A stretch of glycines gives an antibody very little to hold. At this site on Ubiquitin-related modifier 1 homolog, from Euphyllophyta, a glycine loop lies among hydrophobic side chains, with charged residues around the edge. A binder has to cover greasy surface while finding partners for the polar backbone it buries.

The target sequence: MQLTLEFGGGLELLCDSVKSHNINVDPQDGEKQLTMKNLLSWVRTNVIKERPEMFMKGDSVRPGVLVLVNDTDWELSGQLETVLEEKDNVVFISTLHGG

The starting antibody Fv: VH: EVQLVESGGGLVQPGGSLRLSCAASGFKFRYYVMNWVRQAPGKGLEWVGEIKNKIAGYTTHYAESVKGRFTISRDDSKNSLYLQMNSLKTEDTAVYYCARLIVIPLPDDSGQRIFDPWGQGTTVTVSS VL: DIVMTQTPLSLSVTPGQPASISCKSSQSLVDEDGGRNLNWVLQKPGQSPQRLIYEVSNRASGVPDRFSGSGSGTDFTLKISRVEAEDVGVYYCMQTKGLITFGQGTKLEIK

The two are predicted to dock like this:
């Protein structure tokens, strides 16, 4: 499955300052779908070069990280259970707590 | 490429008004806190103010020196930041920069705020 | 507002010699989470400001390791171990604990 990842707001520093990544990630063995939870685990291992605790807390992103799937907040698609599709654009932005 | 480009500077008389614009590109403008910083000729940097993102209700804050005279606004649909300057004084003469606030990840769940990038600046001259 | 005071305001250095710039804040820049909200910004001649050091001692991408920062809650120092011609410009400390404020700037020149 081909996806585009974007990191912003300083998170790109955790991956050699590379903001945009074209990646190929497949569902785990025996699974038909790629979820955001699966993608985050893959990103932690394959994209994050240092200090993964500054991007993730447990199985999810740390507080203050916005997660967008095709410019839509992941809360609207099921957060960790969001099903990803071919050519989806996934964006992670570190922001100050705004609200 | 992340870019900020200021425009709208010029010569204006004391008591006049001027509106500056900052065009943003190469990033998702609507999610970032934006700032104005100025530099008087031969002087240092002075923070002018900030405007937060939609999630934070577009809240603004201003330096005391401009409070009540300057208004910061934004149009996320146009990736644009604005500075409305009213009741201009000669001491407002400066190069005006827009700057994007980013949050550098730090240990212990904290984040360090810095400006990146800065625009190229637009010059405002307040003179009789 | 937090007042930032830099010394010296001007510095003339022979190439290859060290330089040191002091920045003092009117109140502690350490927040409740232990973050130290002090940054250094460099403005080279004819250019826009650019980030140099964040959170007291962390070099921004592309900044040579001859630049180092140190400090405590109110007293901060930027050092250049061997000044080069490309280091000319004005150095500002900047705090982000409260409403953002800058030091007056230190102009670095080559003798």

Residues are numbered sequentially along each chain, with antibody residues marked VH or VL. Every structure here is predicted, and every binding outcome is inferred from those predictions, never measured. Each trial mutates the best design so far, called the template.

## Trial 1: Neighbouring tyrosines

VH takes Y to Q at position 31 and Y to R at position 32. The first tyrosine lies against target L66, L68 and I93, while the second touches I93 and hydrogen bonds to the G9 backbone. Predicted binding is much weaker, and no reliable pose emerges. Losing both rings probably uncovers the hydrophobic patch.

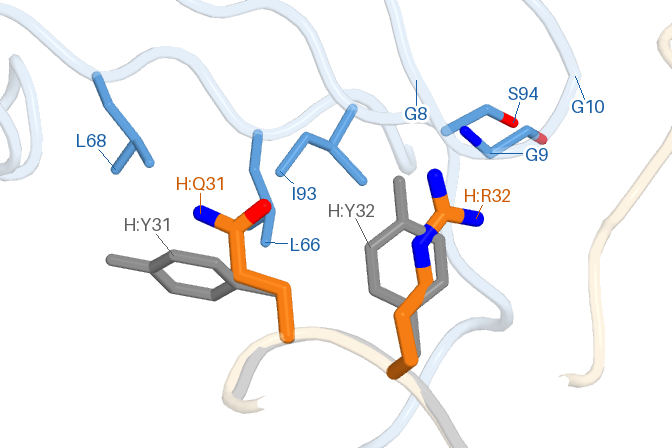
VH Y to Q at position 31 and Y to R at position 32, laid onto the template's pose, with old side chains gray, new ones orange and target residues, including G9, L66 and I93, blue. The close-ups each come from a single predicted structure, whose polar contacts are dashed; the discussion ignores those that don't recur across predictions.

## Trial 2: Serine at VH 32

The mutation is Y to S at position 32 of VH, removing the ring beside target G9 and I93. Computed binding goes down, and the pose is uncertain. Serine keeps a hydroxyl but is likely too short to place it where tyrosine does.

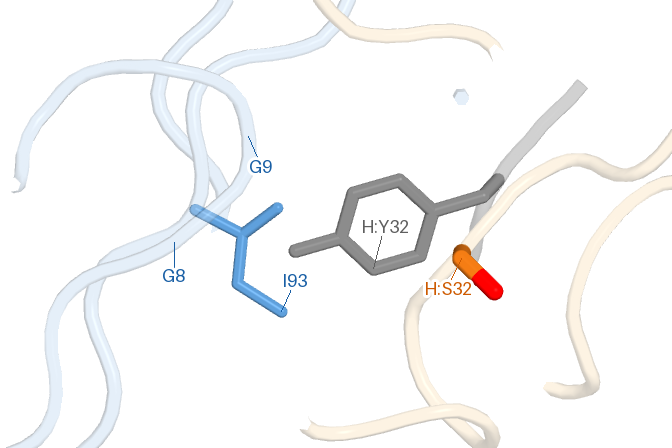
VH Y to S at position 32, beside target G8, G9 and I93.

## Trial 3: Three hydrophobic swaps

VH receives Y to M at position 31, V to L at position 103 and I to V at position 104. VH Y31 covers the patch around target I93, and VH I104 touches target L13. VH V103 pairs its backbone with that of target G9 and contacts T95 and L96.

The modelled interaction gets much weaker, with no dependable pose. Shape may matter as well as hydrophobicity, though the three effects cannot be separated.

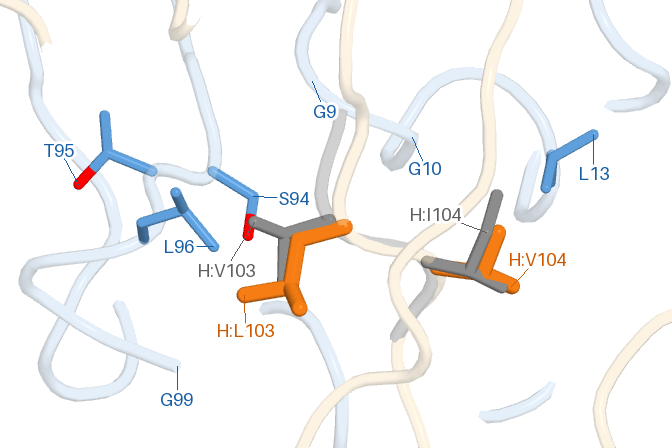
VH V to L at position 103 and I to V at position 104, with target G9, L13, T95 and L96.

## Trial 4: Glutamate at VH 102

VH I102 rests on target G9, and the mutation is I to E at position 102. This variant is predicted to bind worse and cannot be placed with confidence. A carboxylate is costly to bury, and the glycine loop probably offers little in return.

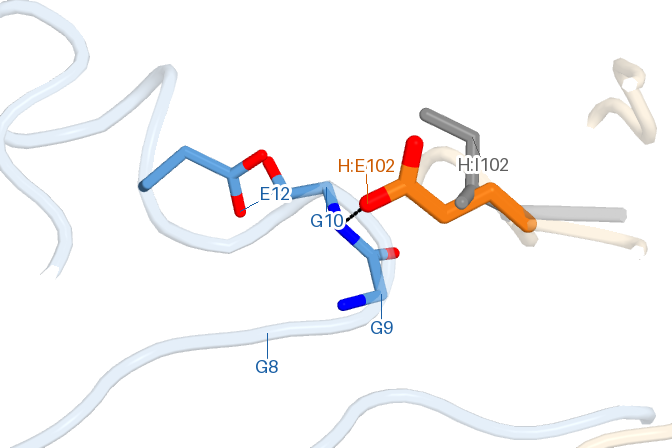
VH I to E at position 102, near target G8, G9, G10 and E12.

## Trial 5: Asparagine at VH 104

In VH, I to N at position 104 replaces the partner of target L13. Computed binding goes down sharply. There is no trustworthy pose to inspect, but a polar amide is presumably a poor match for leucine's hydrocarbon surface.

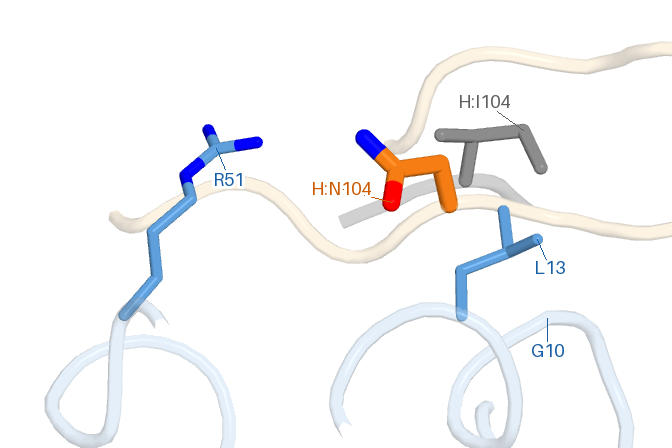
VH I to N at position 104, with target G10, L13 and R51.

## Trial 6: Two sites in CDR-H3

Still on the starting design, VH takes I to L at position 102 and G to Q at position 111. The isoleucine touches target G9, and the glycine has no consistent partner. Predicted binding is much stronger, and both mutations enter the template.

VH L102 spans target G9 and G10. VH Q111 hydrogen bonds to the backbone of target T95 and H97 and lies against L96. VH V33 and N53 also gain contacts with this C-terminal tail. Holding the tail plausibly helps, although neither mutation is tested alone.

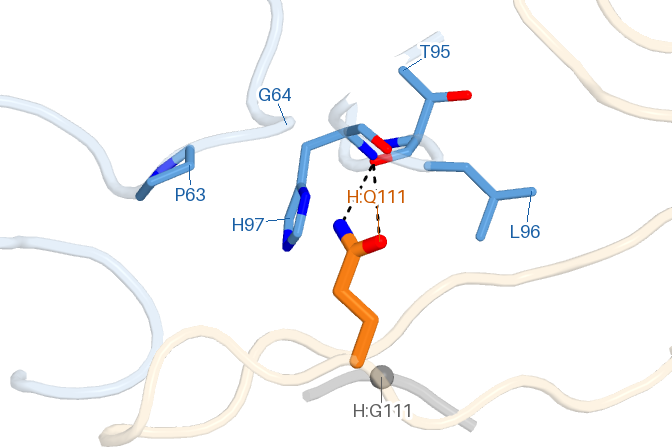
VH G to Q at position 111, beside target T95, L96 and H97.

## Trial 7: Around the glycine loop

The VH mutations are Y to W at position 32 and V to T at position 103. Both old residues hydrogen bond to target G9, with the tyrosine also touching I93 and the valine meeting S94 through L96. The design is predicted to bind far worse, and its pose is unresolved. Extra ring bulk or a hydroxyl in a greasy contact could be responsible.

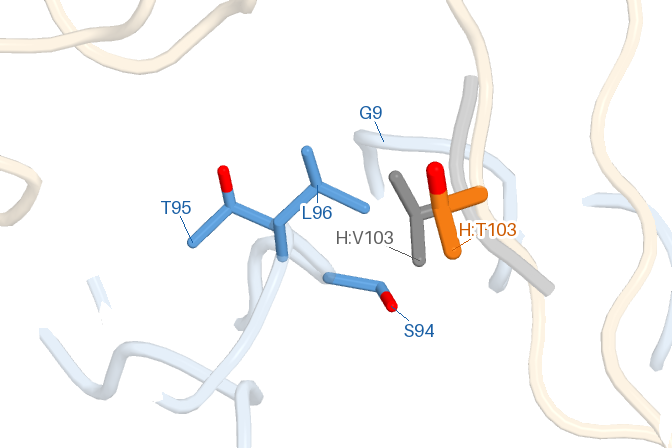
VH V to T at position 103, laid onto the template's pose, with target G9, S94, T95 and L96.

## Trial 8: Two serines

VH takes I to S at position 55 and Q to S at position 111, shortening the side chains that meet target L66 and the tail, respectively. Computed binding drops steeply, leaving no convincing pose. Serine may be too small to maintain one or both contacts.

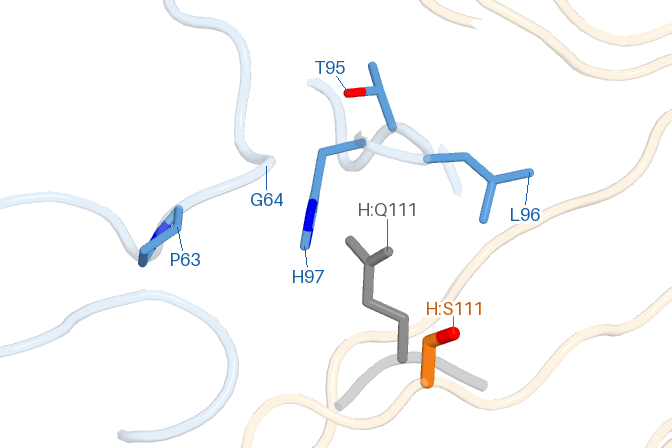
VH Q to S at position 111, near target T95, L96 and H97.

## Trial 9: Leucine at VH 53

The mutation N to L at position 53 of VH removes an amide that hydrogen bonds to target T95. The modelled interaction gets stronger, and the leucine is carried forward.

It now sits against T95, whose methyl group may suit a nonpolar neighbour. Shifts elsewhere could contribute too: VH K28 moves its salt bridge from target D71 to E6, and VH Y31 picks up target G8 and V91.

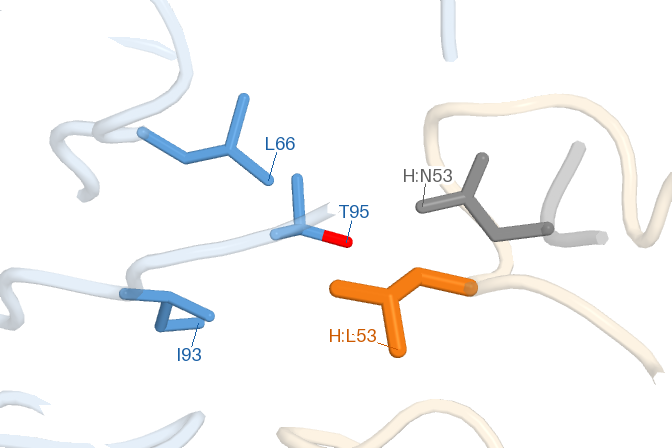
VH N to L at position 53, with target L66, I93 and T95.

## Trial 10: Arginine at VH 31

Here Y to R at position 31 replaces the VH ring that covers target E6, G8, V91 and I93. Predicted binding is far weaker. Yet the arginine forms salt bridges with target E6 and D71 and still touches V91 and I93. Exposed charge pairs compete with water, so they may be worth less than a well-seated tyrosine.

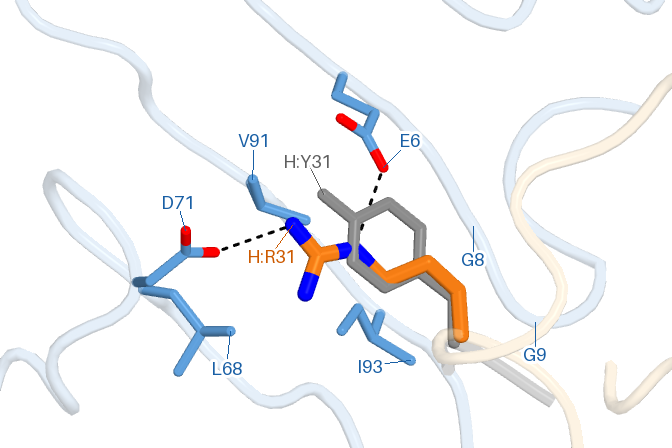
VH Y to R at position 31, among target E6, D71, V91 and I93.

## Trial 11: Redistributing the rings

VH receives Y to F at position 31, Y to Q at position 32 and P to W at position 107. In the template, VH Y31 covers the target's strands, VH Y32 touches target G8 and G9 and hydrogen bonds to E12, and VH P107 meets target E53, M54 and R62.

Computed binding goes down, and the antibody adopts a different pose. VH F31 and Q32 land near target N70, while VH W107 takes over target L66, I93 and T95. With so much rearranged, no single mutation can be blamed.

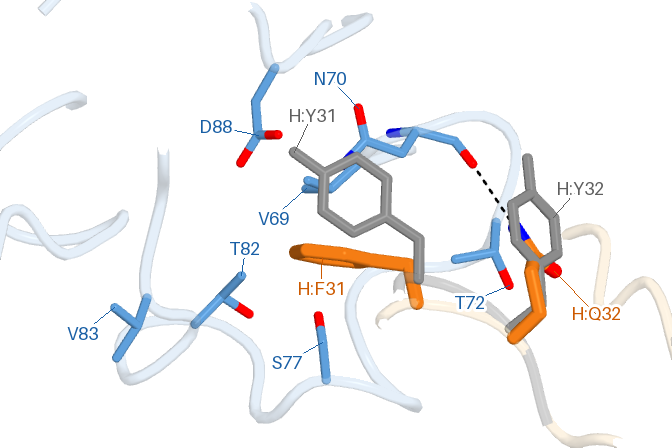
VH Y to F at position 31 and Y to Q at position 32, with the old binder laid onto the new pose near target V69, N70 and T72.

## Trial 12: Mutations in both chains

VH takes Y to H at position 31 and Q to D at position 111, and VL takes K to L at position 97. The tyrosine lies over target V91 and I93, the glutamine bonds to the T95 backbone, and the lysine has no regular contact.

This combination is predicted to bind worse. VH H31 keeps much of the tyrosine's footprint, VH D111 forms a salt bridge with target R62, and VL L97 stays unengaged. VH V33, K52 and L53 lose their tail contacts, which may outweigh the new charge pair.

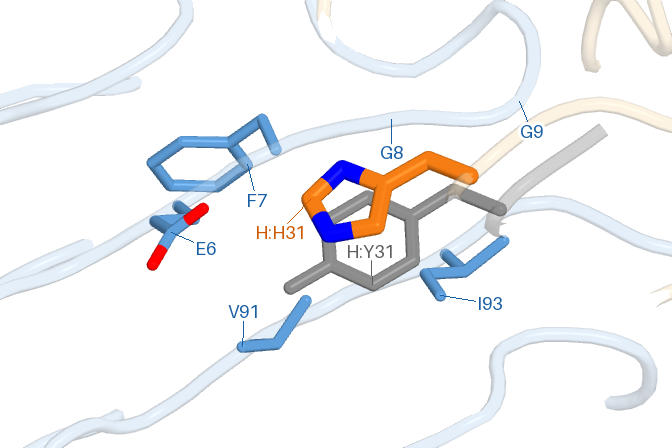
VH Y to H at position 31, with target E6, G9, V91 and I93.

## Trial 13: Trading leucine and phenylalanine

The VH mutations are L to F at position 106, whose backbone bonds to target R62, and F to L at position 115, which has no stable target contact. The modelled interaction gets weaker. The R62 bond survives, but VH V33, K52 and L53 again release the tail. Contacts at the mutated sites do not explain the result.

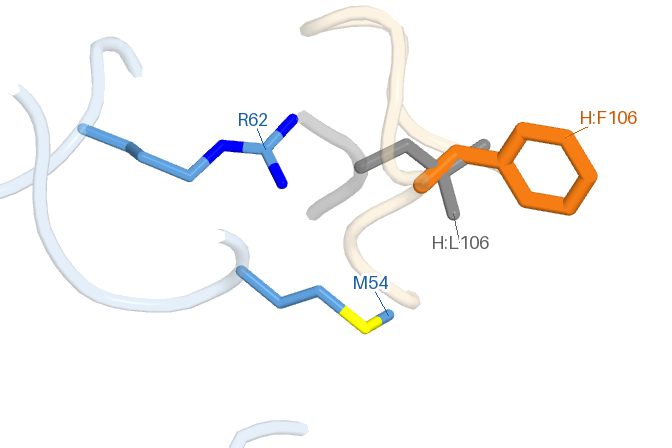
VH L to F at position 106, beside target M54 and R62.

## Trial 14: Two histidines

This trial pairs Y to H at position 31 of VH with D to H at position 33 of VL. The tyrosine contacts target E6, G8, V91 and I93, while the aspartate has no lasting partner. Predicted binding is weaker.

VH H31 keeps those neighbours and VL H33 reaches target H97, but VH K52 loses target L96. The smaller, more polar ring may cover the strands less well, though the VL mutation could also matter.

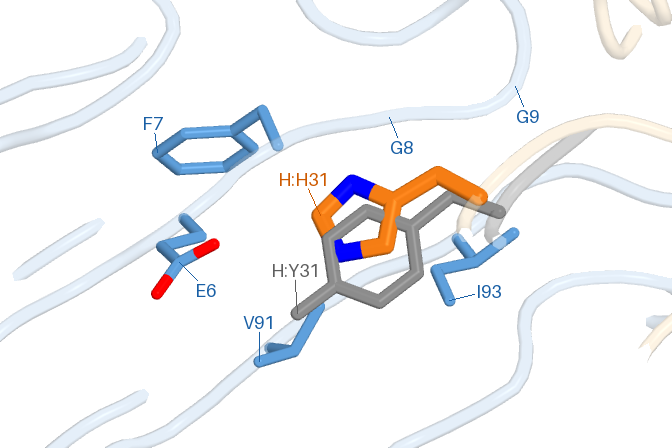
VH Y to H at position 31, against target E6, G8, V91 and I93.

## Trial 15: Tryptophan at VH 113

In VH, R to W at position 113 alters a residue that leans on target L96. Computed binding is about the same, so the template keeps arginine. Tryptophan touches the same leucine, suggesting that this contact does not depend on charge.

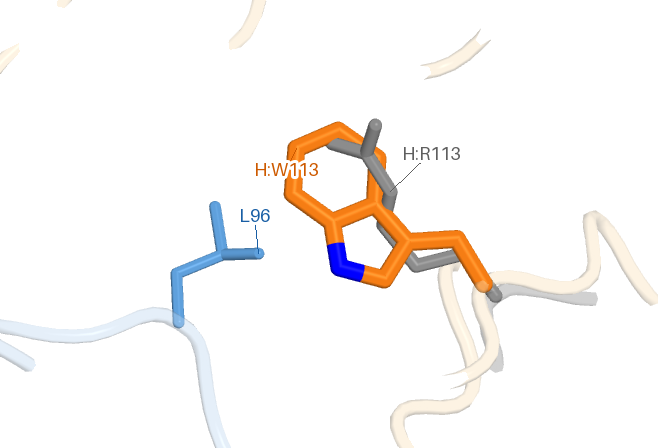
VH R to W at position 113, next to target L96.

## Trial 16: Three aromatics

VH takes V to Y at position 33, L to W at position 106 and Q to W at position 111. The old residues contact target L96, R62 and T95, respectively. Computed binding goes up, and all three mutations join the template.

VH W111 settles against target L11, R62, G64, V65 and S94 and hydrogen bonds to the P63 backbone. VH Y33 touches target T95 and bonds to the L96 backbone, while VH W106 keeps the backbone bond to target R62. VH K52 and L53 lose their tail contacts. Rings that both cover surface and bond to backbone plausibly compensate, but the credit belongs to the set.

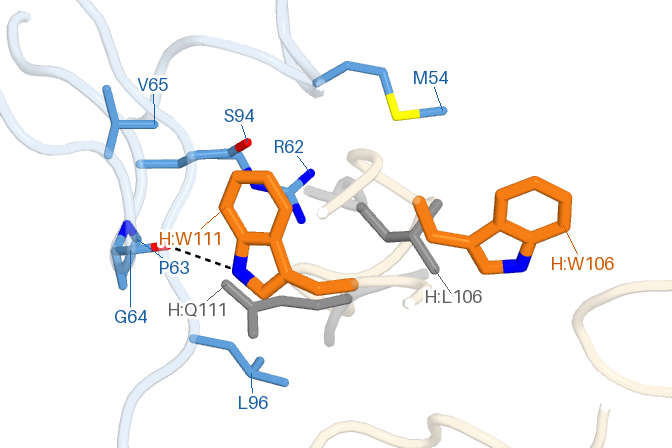
VH Q to W at position 111 and L to W at position 106, with target M54, R62, P63, V65 and S94.

## Trial 17: Asparagine at VH 110

The mutation is S to N at position 110 of VH, where the backbone hydrogen bonds to target R62. Predicted binding is essentially unchanged, and serine stays. Asparagine makes the same bond, probably because the side chain plays little part in it.

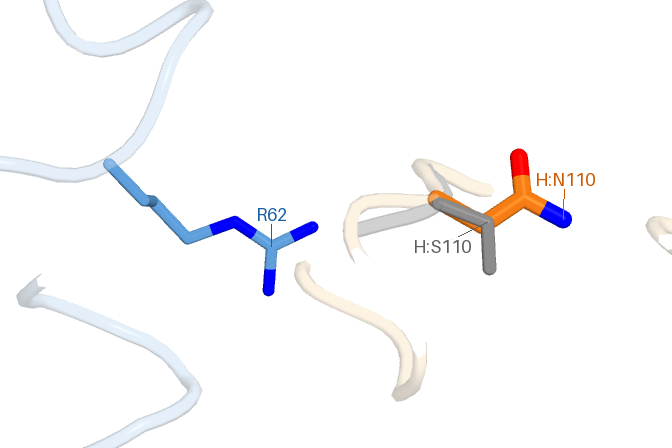
VH S to N at position 110, beside target R62.

## What the target asks for

The best design comes from trial 16: VH: EVQLVESGGGLVQPGGSLRLSCAASGFKFRYYYMNWVRQAPGKGLEWVGEIKLKIAGYTTHYAESVKGRFTISRDDSKNSLYLQMNSLKTEDTAVYYCARLLVIPWPDDSWQRIFDPWGQGTTVTVSS VL: DIVMTQTPLSLSVTPGQPASISCKSSQSLVDEDGGRNLNWVLQKPGQSPQRLIYEVSNRASGVPDRFSGSGSGTDFTLKISRVEAEDVGVYYCMQTKGLITFGQGTKLEIK

It carries VH Y33, L53, L102, W106 and W111, with VL unchanged. Its modelled pose is confident, and it is predicted to bind far better than the start.

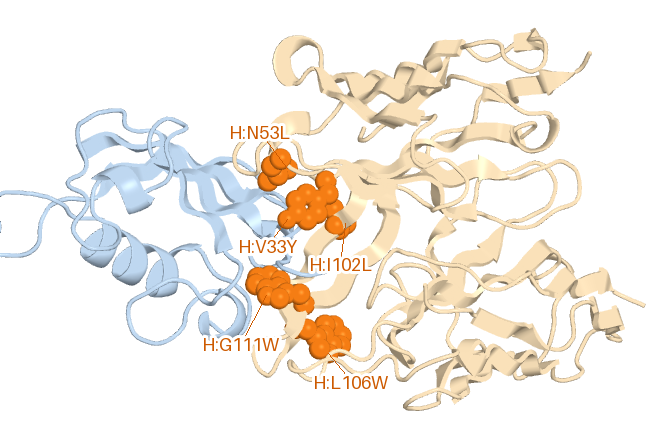
The final complex, with the target pale blue, the binder pale orange and side chains that differ from the start as orange spheres.

The predictions favor tyrosines at VH 31 and 32, over the target's strands and glycine loop. They also favor a hydrophobic run at VH 102 to 105 (leucine, valine, isoleucine and proline), which pairs with the target G9 backbone and covers L11, L13, L14 and M54. Around this core, the preferred combination includes leucine at VH 53, tyrosine at VH 33 against the target's tail, and tryptophan at VH 111 beside target R62 through V65. VH 110 and 113 each tolerate the one substitute tried.

The models argue against shrinking VH Y32, putting charged or polar groups at VH 102 or 104, and trading VH Y31 for salt bridges. They favor side chains that fit the target's nonpolar surface closely, supported by hydrogen bonds to its exposed backbone.